# Redesigning an antibody Fv against a PadR-type transcription regulator

The target is a bacterial transcription regulator PadR N-terminal domain-containing protein.

Target sequence: MAASTSKSDAPALTPAMHHILLALLEGDRHGYAIMQAIELISRGEMRLGPGTLYTSIKKLLDAKLIEETDERPDEDDERRRYYRLSSAGREAVLAETRRLSRLVAFAHKHARHAVLA

Starting antibody Fv, each chain numbered sequentially: VH: DVQLQESGPSLVKPSQTLSLTCSVTGDSVDRDFWSWIRKFPGNRLEYMGYVYNPRYTYYNPSLKSRISITRDTSKNQYYLDLNSVTTEDTATYYCANDMFDYWGQGTLVTVSA VL: DIVLTQSPATLSVTPGNSVSLSCRASQSIDEVLHWYQQKSHESPRLLIKYASERASGIPSRFRGRGRGTRFRLSINSVETEDFGMYFCQQWLTDLYTFGGGTKLEIK

Computed backbone of the complex, before any changes:
Amino acid sequence: MAASTSKSDAPALTPAMHHILLALLEGDRHGYAIMQAIELISRGEMRLGPGTLYTSIKKLLDAKLIEETDERPDEDDERRRYYRLSSAGREAVLAETRRLSRLVAFAHKHARHAVLA
Amino acid sequence: DVQLQESGPSLVKPSQTLSLTCSVTGDSVDRDFWSWIRKFPGNRLEYMGYVYNPRYTYYNPSLKSRISITRDTSKNQYYLDLNSVTTEDTATYYCANDMFDYWGQGTLVTVSA
Amino acid sequence: DIVLTQSPATLSVTPGNSVSLSCRASQSIDEVLHWYQQKSHESPRLLIKYASERASGIPSRFRGRGRGTRFRLSINSVETEDFGMYFCQQWLTDLYTFGGGTKLEIK
């Protein structure tokens, strides 16, 4: 039975938002470090400008998928804000990972005549 | 205590290249996006572009292929080169960090014969 | 390009009175609009982030609001140090664009 929920009010994960969550899996990072991790994770294919990066961070904060923290003092830049995954953020990453894994498995199983032929 | 300081010529002749330096202290040039912005007479502000690293820059399309923004991490500086200037490029030029909460003091560049 | 139109171009006010400045975007930018103050011979100073969040050290007499295409900056009880130029800026795209500015001057 479908509940009367406002699904259009919940933020959809953009590719930028998804990569930011992935970048925070290993630990808390400030914005520049998030961007470095995204470049590594995507092998250079995902490149964010500052506007997209910080707007996506704000959307994730508003959705409570990430949080601000001050627990990385060894980075020595007192002006930078650090971010970490929340419990909801970790679950969102896991859910998206399961969704994508099903799509990849389907594609491999049913697209065996390779595009490169 | 991030500080940015523009330096370069205050007068450039038409058709020459305008070259400016931004010196950064209190932060590392290789850790952020670093921007150039200019303000024309009449108070119009124009975003010119940024550099993140040599393979990752952004330039305002209105500046076409005349603009180049580069960095030198060993000097902790980044640079603006604007080719083929005209009198319409007369402006105050600012460097700024990625969040625009730190700006240099600005340097007036006049393009005149 | 996202065009920002500021109005009025000039606003004359007696210190102690309150004013409101407008910025209109040519398309929705959600709340991704920032406000700057620039006094004569100074660099721009960030006042308001994301339409309504005051930047660090900004007095509470500065208040921003808006979402979508229409934004306002209010200054309650204008002080003599508030005179100067005010710019809005959108940050939704990598081509950051600015409004044409509103000059706040003494009446």
């Amino acid at each position: 039975m479908a509940a009367s929920t406002s699904k259009s009010d919940a933020p959809a994960l953009t590719p930028a938002m998804h990569h930011i969550l992935l970048a925070l899996l290993e630990g808390d990072r400030h914005g520049y470090a998030i961007m470095q991790a995204i470049e590594l994770i995507s092998r250079g294919e995902m490149r964010l400008g500052p506007g997209t990066l910080y707007t996506s961070i704000k959307k994730l904060l508003d959705a409570k998928l990430i949080e601000e923290t001050d627990e990385r003092p060894d980075e020595d830049d007192e002006r930078r804000r650090y971010y970490r995954l929340s419990s909801a953020g970790r679950e969102a990453v896991l859910a998206e990972t399961r969704r994508l894994s099903r799509l990849v498995a389907f594609a491999h199983k049913h697209a065996r005549h390779a595009v490169l032929a | 205590d991030v500080q940015l300081q523009e330096s370069g010529p205050s007068l450039v002749k038409p058709s020459q290249t305008l070259s400016l330096t931004c010196s950064v202290t209190g932060d590392s040039v290789d850790r952020d996006f670093w921007s150039w912005i200019r303000k024309f007479p009449g108070n119009r502000l124009e975003y010119m572009g940024y550099v993140y690293n040599p393979r990752y820059t952004y330039y305002n399309p209105s500046l076409k292929s005349r603009i180049s923004i580069t960095r030198d991490t060993s000097k902790n500086q980044y640079y603006l080169d604007l080719n083929s200037v005209t009198t319409e490029d007369t402006a105050t030029y600012y460097c700024a960090n990625d969040m625009f909460d730190y700006w240099g003091q600005g340097t007036l560049v006049t393009v005149s014969a | 390009d996202i065009v920002l139109t500021q109005s009025p171009a000039t606003l004359s006010v007696t210190p102690g009175n309150s004013v409101s400045l407008s910025c209109r975007a040519s398309q929705s930018i959600d709340e991704v609009l920032h406000w700057y103050q620039q006094k004569s011979h100074e660099s721009p100073r960030l006042l308001i982030k994301y339409a309504s969040e005051r930047a660090s050290g900004i007095p509470s007499r500065f208040r921003g609001r808006g979402r979508g295409t229409r934004f306002r900056l209010s200054i309650n009880s204008v002080e003599t140090e508030d005179f100067g130029m005010y710019f809005c800026q959108q940050w939704l795209t990598d081509l950051y664009t600015f409004g044409g500015g509103t000059k706040l001057e003494i009446k």

Structures and outcomes alike were computed, not measured, and the predicted effects on binding may be mistaken.

## 1. Heavy-chain Asp32Glu and Tyr102His

Due to heavy-chain Asp32Glu and Tyr102His, the interaction was predicted to be essentially undisturbed, so the parent stayed as it was. In CDR-H1, Asp32 had formed a salt bridge with the target's Arg80; Glu32 paired with Arg79 instead, but sat near the like-charged Asp77. In CDR-H3, Tyr102 had packed against Arg79, and His102 made no lasting contact. Keeping an acid beside the target's arginines may have offset the losses.

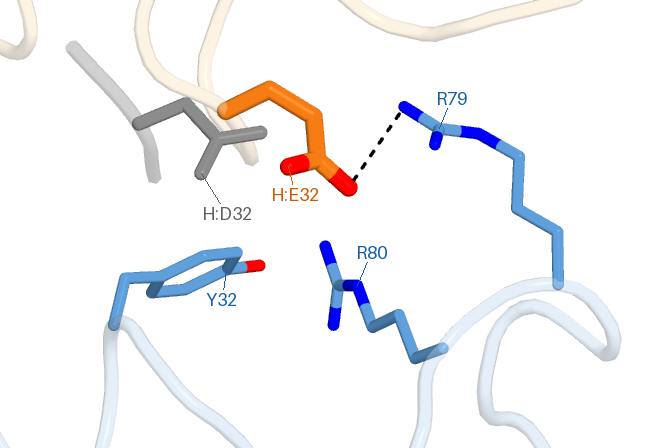
Heavy-chain Asp32Glu near target residues Tyr32, Arg79 and Arg80, with the old side chain in gray, the new one in orange and the target in blue. Throughout, dashed lines are the polar contacts of just the one model drawn; the discussion ignores those that don't recur across predictions.

## 2. Heavy-chain Arg31Tyr and Tyr50Leu, light-chain Val32Ala

Benchmarked against the parent, the design with heavy-chain Arg31Tyr and Tyr50Leu and light-chain Val32Ala ranked lower for predicted binding, and it was dropped. In the parent, Arg31 (CDR-H1) lay against the target's Tyr32 and Arg80, Tyr50 (CDR-H2) covered Gly49 and Pro50, and light-chain Val32 (CDR-L1) only grazed Thr55. The variant's complex could not be modelled reliably. Losing the aromatic ring at position 50 may have cost packing, but the three substitutions cannot be separated.

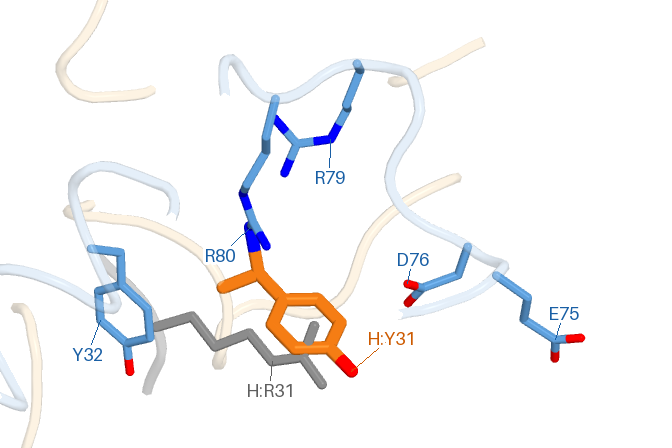
Heavy-chain Arg31Tyr near target residues Tyr32, Glu75, Asp76, Arg79 and Arg80.

## 3. Heavy-chain Asn53Asp and Arg55Gly

Heavy-chain Asn53Asp and Arg55Gly likely made the binder looser than the parent, by prediction, and neither was kept. Both sit in CDR-H2. Asn53 had lightly touched the target's Glu39, while Arg55 formed a salt bridge with Glu39 and a backbone hydrogen bond to Arg47. No trustworthy model of the new contacts emerged. On charge alone, Asp53 would add a negative group near Glu39 and Gly55 would remove its positive partner; either could have hurt.

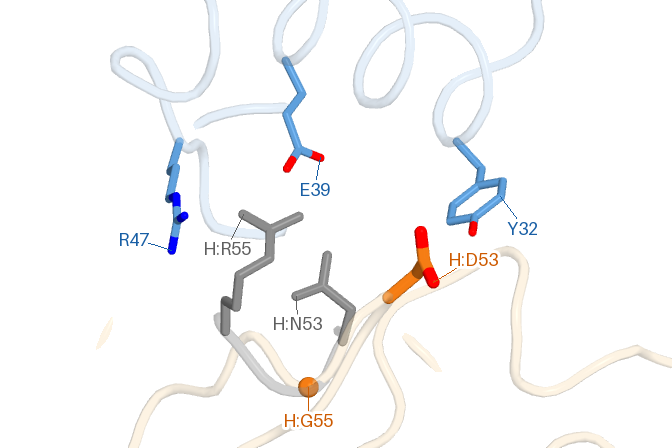
Heavy-chain Asn53Asp and Arg55Gly, laid onto the earlier design's pose, near target residues Tyr32, Glu39 and Arg47.

## 4. Heavy-chain Tyr56Asn

Due to heavy-chain Tyr56Asn, the interaction was predicted to be reinforced, and this design became the parent. In CDR-H2, Tyr56 had packed against the target's Arg47 and Leu48, its side chain hydrogen-bonding to the backbone of Leu48. Asn56 gave up the packing but kept that hydrogen bond. Elsewhere on the heavy chain, Arg31 gained a backbone hydrogen bond to Arg80, Asn53 a hydrogen bond to Glu39, and Asp98 packing on Tyr54. A smaller polar side chain may have let its neighbors settle better.

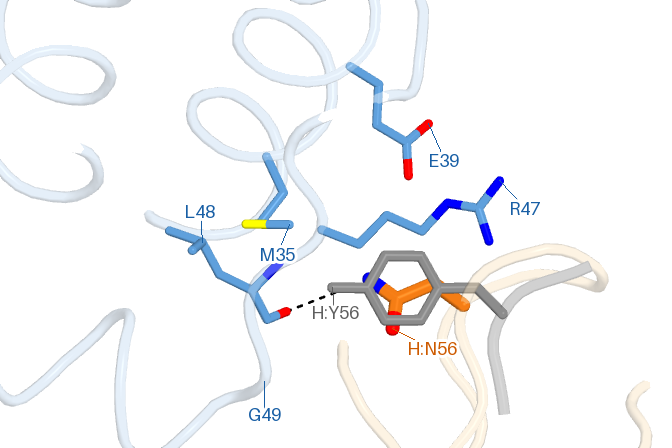
Heavy-chain Tyr56Asn near target residues Met35, Glu39, Arg47, Leu48 and Gly49.

## 5. Heavy-chain Tyr52Glu and Asp98Glu, light-chain Tyr50Trp

Benchmarked against the parent, the design with heavy-chain Tyr52Glu and Asp98Glu and light-chain Tyr50Trp ranked lower for predicted binding, so the parent held. Glu52 (CDR-H2) still lay against the target's Tyr32 and Met35, but lost the hydrogen bonds to the backbone of Tyr32 and Gln36. Glu98 (CDR-H3) kept its hydrogen bond and packing on Tyr54. Light-chain Trp50 (CDR-L2) packed on Tyr54, Thr55 and Lys58 without the former hydrogen bonds to the backbone of Tyr54 and Thr55. The lost polar contacts may have outweighed the added aromatic surface.

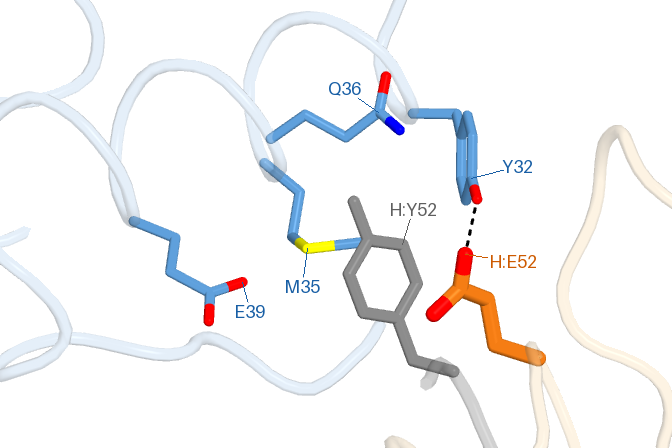
Heavy-chain Tyr52Glu near target residues Tyr32, Met35, Gln36 and Glu39.

## 6. Heavy-chain Asn56Phe

Heavy-chain Asn56Phe likely made the binder much looser than the parent, by prediction, and Asn56 was retained. Its side chain had hydrogen-bonded to the backbone of the target's Leu48. A phenylalanine side chain cannot form that bond, which may explain the large drop, though the new complex could not be modelled with confidence.

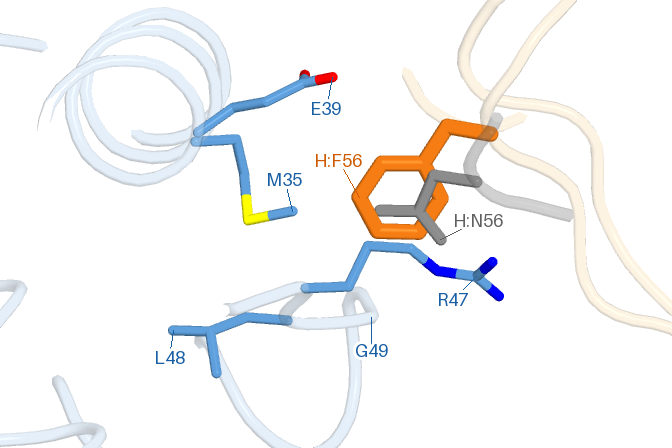
Heavy-chain Asn56Phe near target residues Met35, Glu39, Arg47, Leu48 and Gly49.

## 7. Heavy-chain Asp98Val, light-chain Glu53Asp

Due to heavy-chain Asp98Val and light-chain Glu53Asp, the interaction was predicted to be roughly undisturbed, and the parent did not change. In CDR-H3, Asp98 had hydrogen-bonded to the target's Tyr54 and packed against it; Val98 rested on Pro50 instead. In CDR-L2, the shorter acid at light-chain position 53 preserved the salt bridge with Lys58. Nonpolar contact with Pro50 may have made up for the lost hydrogen bond.

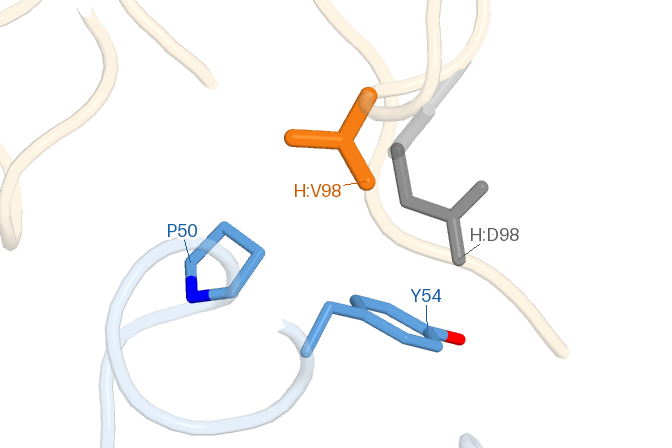
Heavy-chain Asp98Val near target residues Pro50 and Tyr54.

## 8. Heavy-chain Arg31Tyr and Asp32Phe

Benchmarked against the parent, the design with heavy-chain Arg31Tyr and Asp32Phe ranked higher for predicted binding, and both substitutions were carried forward. In CDR-H1, Tyr31 packed on the target's Tyr32 and Arg80, though the backbone hydrogen bond from position 31 to Arg80 was lost. Phe32 exchanged Asp32's salt bridge with Arg80 for contact with Gly31, Tyr32, Met35, Leu53 and Tyr54. That largely nonpolar, aromatic setting plausibly suits phenylalanine better than a charged residue, although the pair was not tested separately.

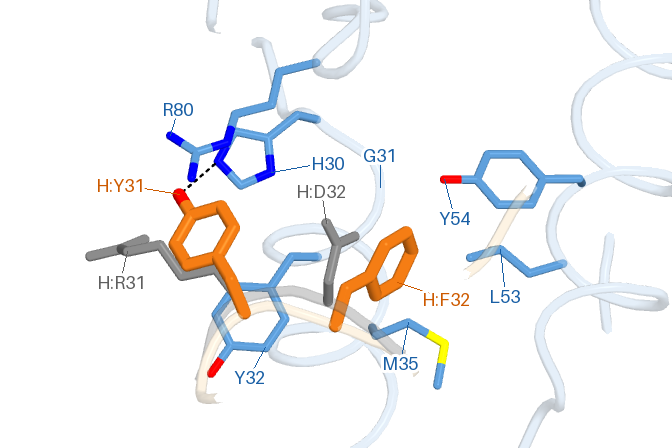
Heavy-chain Asp32Phe and Arg31Tyr near target residues His30, Gly31, Tyr32, Met35, Leu53, Tyr54 and Arg80.

## 9. Heavy-chain Tyr52Phe and Met99Glu, light-chain Asp94Asn

Heavy-chain Tyr52Phe and Met99Glu with light-chain Asp94Asn likely made the binder tighter than the parent, by prediction, and all three were kept. Phe52 (CDR-H2) retained the packing on the target's Tyr32 and Met35, and Glu99 (CDR-H3) stayed against Tyr54. Light-chain Asn94 (CDR-L3) touched Gly49 more weakly than Asp94 had. Elsewhere, heavy-chain Arg55 regained its salt bridge with Glu39. That charge pairing may have contributed, but the gain belongs to the combination.

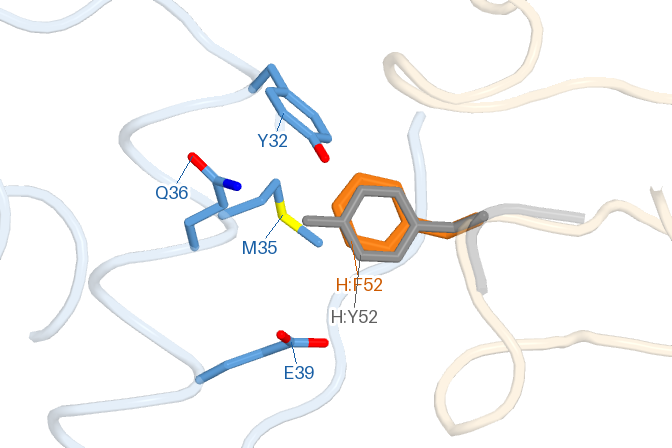
Heavy-chain Tyr52Phe near target residues Tyr32, Met35, Gln36 and Glu39.

## 10. Heavy-chain Pro54Glu, light-chain Glu31Asp

Due to heavy-chain Pro54Glu and light-chain Glu31Asp, the interaction was predicted to be reinforced, and this design became the parent. Position 54 (CDR-H2) made no lasting contact before or after. In CDR-L1, light-chain Glu31 had sat near the target's like-charged Asp62; Asp31 instead formed a salt bridge with Lys58, while light-chain Glu53 lost its own. Replacing repulsion with attraction may have helped, though a contribution from Glu54 cannot be excluded.

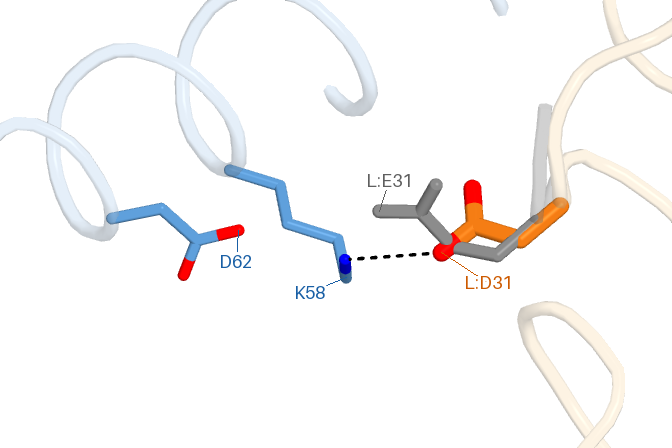
Light-chain Glu31Asp near target residues Lys58 and Asp62.

## 11. Heavy-chain Tyr31Gln, Tyr50His and Asp98Leu

Benchmarked against the parent, the design with heavy-chain Tyr31Gln, Tyr50His and Asp98Leu ranked far lower for predicted binding, and none was kept. Tyr31 had packed on the target's Tyr32 and Arg80, Tyr50 on Gly49 and Pro50, and Asp98 had hydrogen-bonded to Tyr54. The new contacts could not be modelled dependably. Leucine cannot replace that hydrogen bond and glutamine lacks an aromatic ring, but the blame cannot be divided.

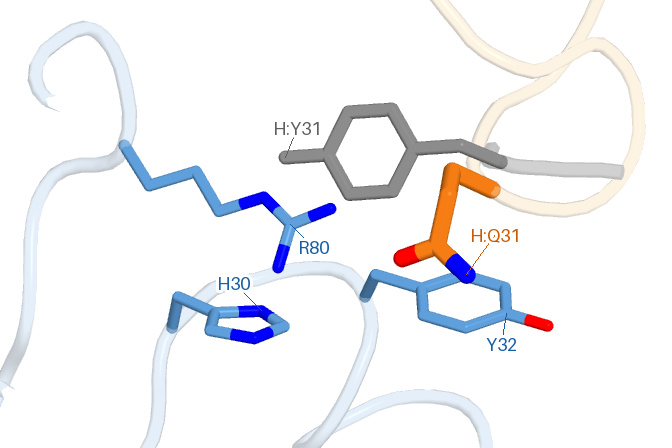
Heavy-chain Tyr31Gln, laid onto the earlier design's pose, near target residues His30, Tyr32 and Arg80.

## 12. Heavy-chain Gly26Ala, Arg55Tyr and Glu99Val

Heavy-chain Gly26Ala, Arg55Tyr and Glu99Val likely made the binder much looser than the parent, by prediction, and the parent stood. Ala26 (CDR-H1) preserved the backbone hydrogen bond to the target's Arg79, and Val99 still packed on Tyr54. Tyr55 kept the backbone hydrogen bond to Arg47 but lost the salt bridge with Glu39. An uncharged tyrosine cannot supply that positive charge, a likely part of the loss.

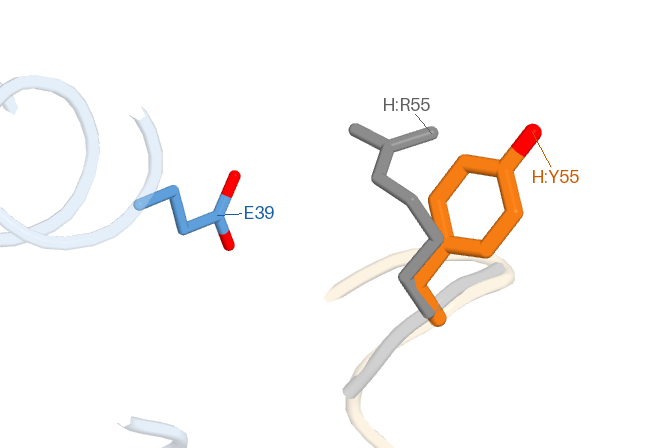
Heavy-chain Arg55Tyr near target residue Glu39.

## 13. Heavy-chain Phe32Asp and Glu99Met, light-chain Tyr96Leu

Due to heavy-chain Phe32Asp and Glu99Met and light-chain Tyr96Leu, the interaction was predicted to be badly undermined, and the parent was unchanged. The heavy-chain substitutions restored the starting residues. Asp32 made only slight contact where Phe32 had packed on the target's Gly31, Tyr32, Leu53 and Tyr54; Met99 still lay against Tyr54. Light-chain Leu96 (CDR-L3) lost the packing on Pro50 and Gly51 and the hydrogen bond to Gly51's backbone. Losing aromatic contacts on both chains may explain much of the drop.

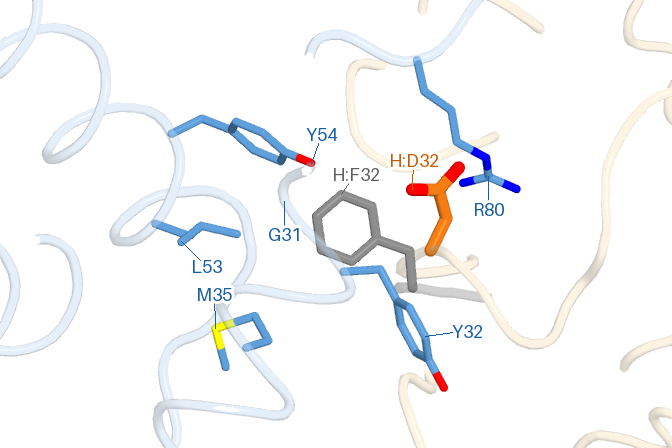
Heavy-chain Phe32Asp near target residues Gly31, Tyr32, Met35, Leu53, Tyr54 and Arg80.

## 14. Heavy-chain Glu99Val, light-chain Val32Leu

Benchmarked against the parent, the design with heavy-chain Glu99Val and light-chain Val32Leu ranked far lower for predicted binding, and it was set aside. Val99 still packed on the target's Tyr54, and light-chain Leu32 pressed more firmly on Thr55 than Val32 had. Nearby, however, light-chain Tyr50 lost its hydrogen bonds to Thr55, and light-chain Trp91 its packing on Tyr54. The bulkier leucine may have disturbed these neighbors, but the contacts at the substituted positions do not explain so large a drop.

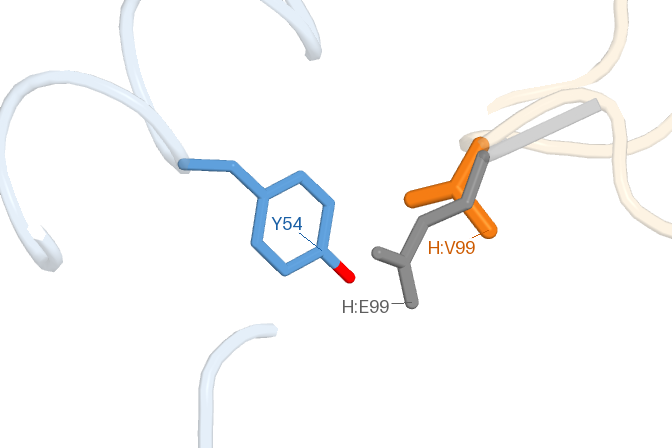
Heavy-chain Glu99Val near target residue Tyr54.

## 15. Heavy-chain Tyr31Phe and Phe32Met, light-chain Tyr50Ile

Heavy-chain Tyr31Phe and Phe32Met with light-chain Tyr50Ile likely made the binder much looser than the parent, by prediction, and none was adopted. The parent's Tyr31 and Phe32 packed around the target's Tyr32, while light-chain Tyr50 hydrogen-bonded to Thr55 and packed on Lys58. The replacement contacts could not be modelled reliably. Isoleucine's side chain cannot hydrogen-bond, and methionine is not aromatic; either change may have contributed.

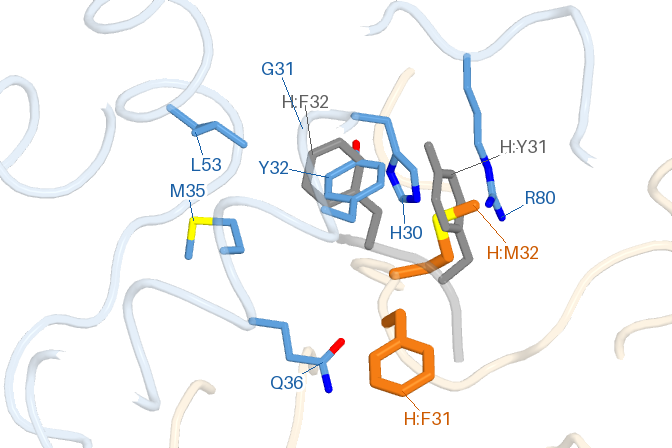
Heavy-chain Phe32Met and Tyr31Phe near target residues His30, Gly31, Tyr32, Met35, Gln36, Leu53 and Arg80.

## The final design

The best design was the one reached with heavy-chain Pro54Glu and light-chain Glu31Asp. It also carried heavy-chain Arg31Tyr, Asp32Phe, Tyr52Phe, Tyr56Asn and Met99Glu, and light-chain Asp94Asn. It ranked far above the start for predicted binding, with moderate confidence in its modelled interface.

Final sequence: VH: DVQLQESGPSLVKPSQTLSLTCSVTGDSVDYFFWSWIRKFPGNRLEYMGYVFNERNTYYNPSLKSRISITRDTSKNQYYLDLNSVTTEDTATYYCANDEFDYWGQGTLVTVSA VL: DIVLTQSPATLSVTPGNSVSLSCRASQSIDDVLHWYQQKSHESPRLLIKYASERASGIPSRFRGRGRGTRFRLSINSVETEDFGMYFCQQWLTNLYTFGGGTKLEIK

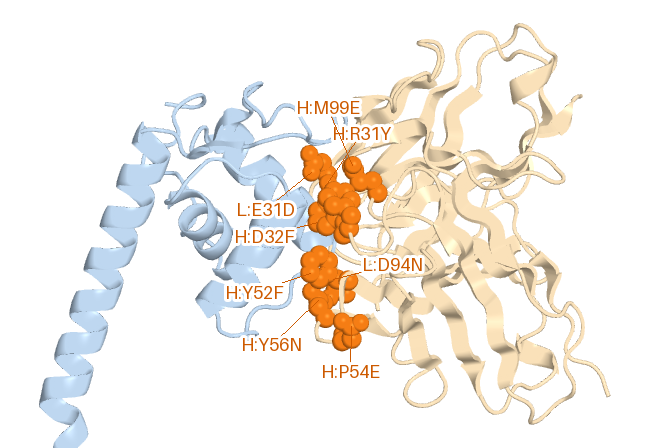
The whole final complex, with the target in pale blue, the binder in pale orange and the side chains that differ from the start as orange spheres.

## What this target wants from a binder

The clearest lesson concerns heavy-chain position 56, where substitutions were tested alone: the predictions favored asparagine over tyrosine, and strongly over phenylalanine. A small polar side chain that can reach the backbone of the target's Leu48 is preferred there.

Other lessons come from combinations and are less certain. In CDR-H1, the predictions favored Tyr31 and Phe32 against the target's Tyr32, Leu53 and Tyr54; returning position 32 to aspartate, or trying methionine, accompanied large losses. In CDR-H2, they favored aromatic residues at 50 and 52, and Arg55 as the positive partner for Glu39.

In CDR-H3, Asp98 can hydrogen-bond to Tyr54, but valine once ranked about equally, so that preference is weak. Glu99 was favored over methionine and valine, yet all three packed on Tyr54, so the contacts do not show why.

On the light chain, the predictions favored Tyr50 and Tyr96, which combine packing with hydrogen bonding, and an acid at position 31 short enough to pair with Lys58 without crowding Asp62. Overall, they advise against placing negative charge near Glu39, removing Arg55, or trading these tyrosines for aliphatic residues.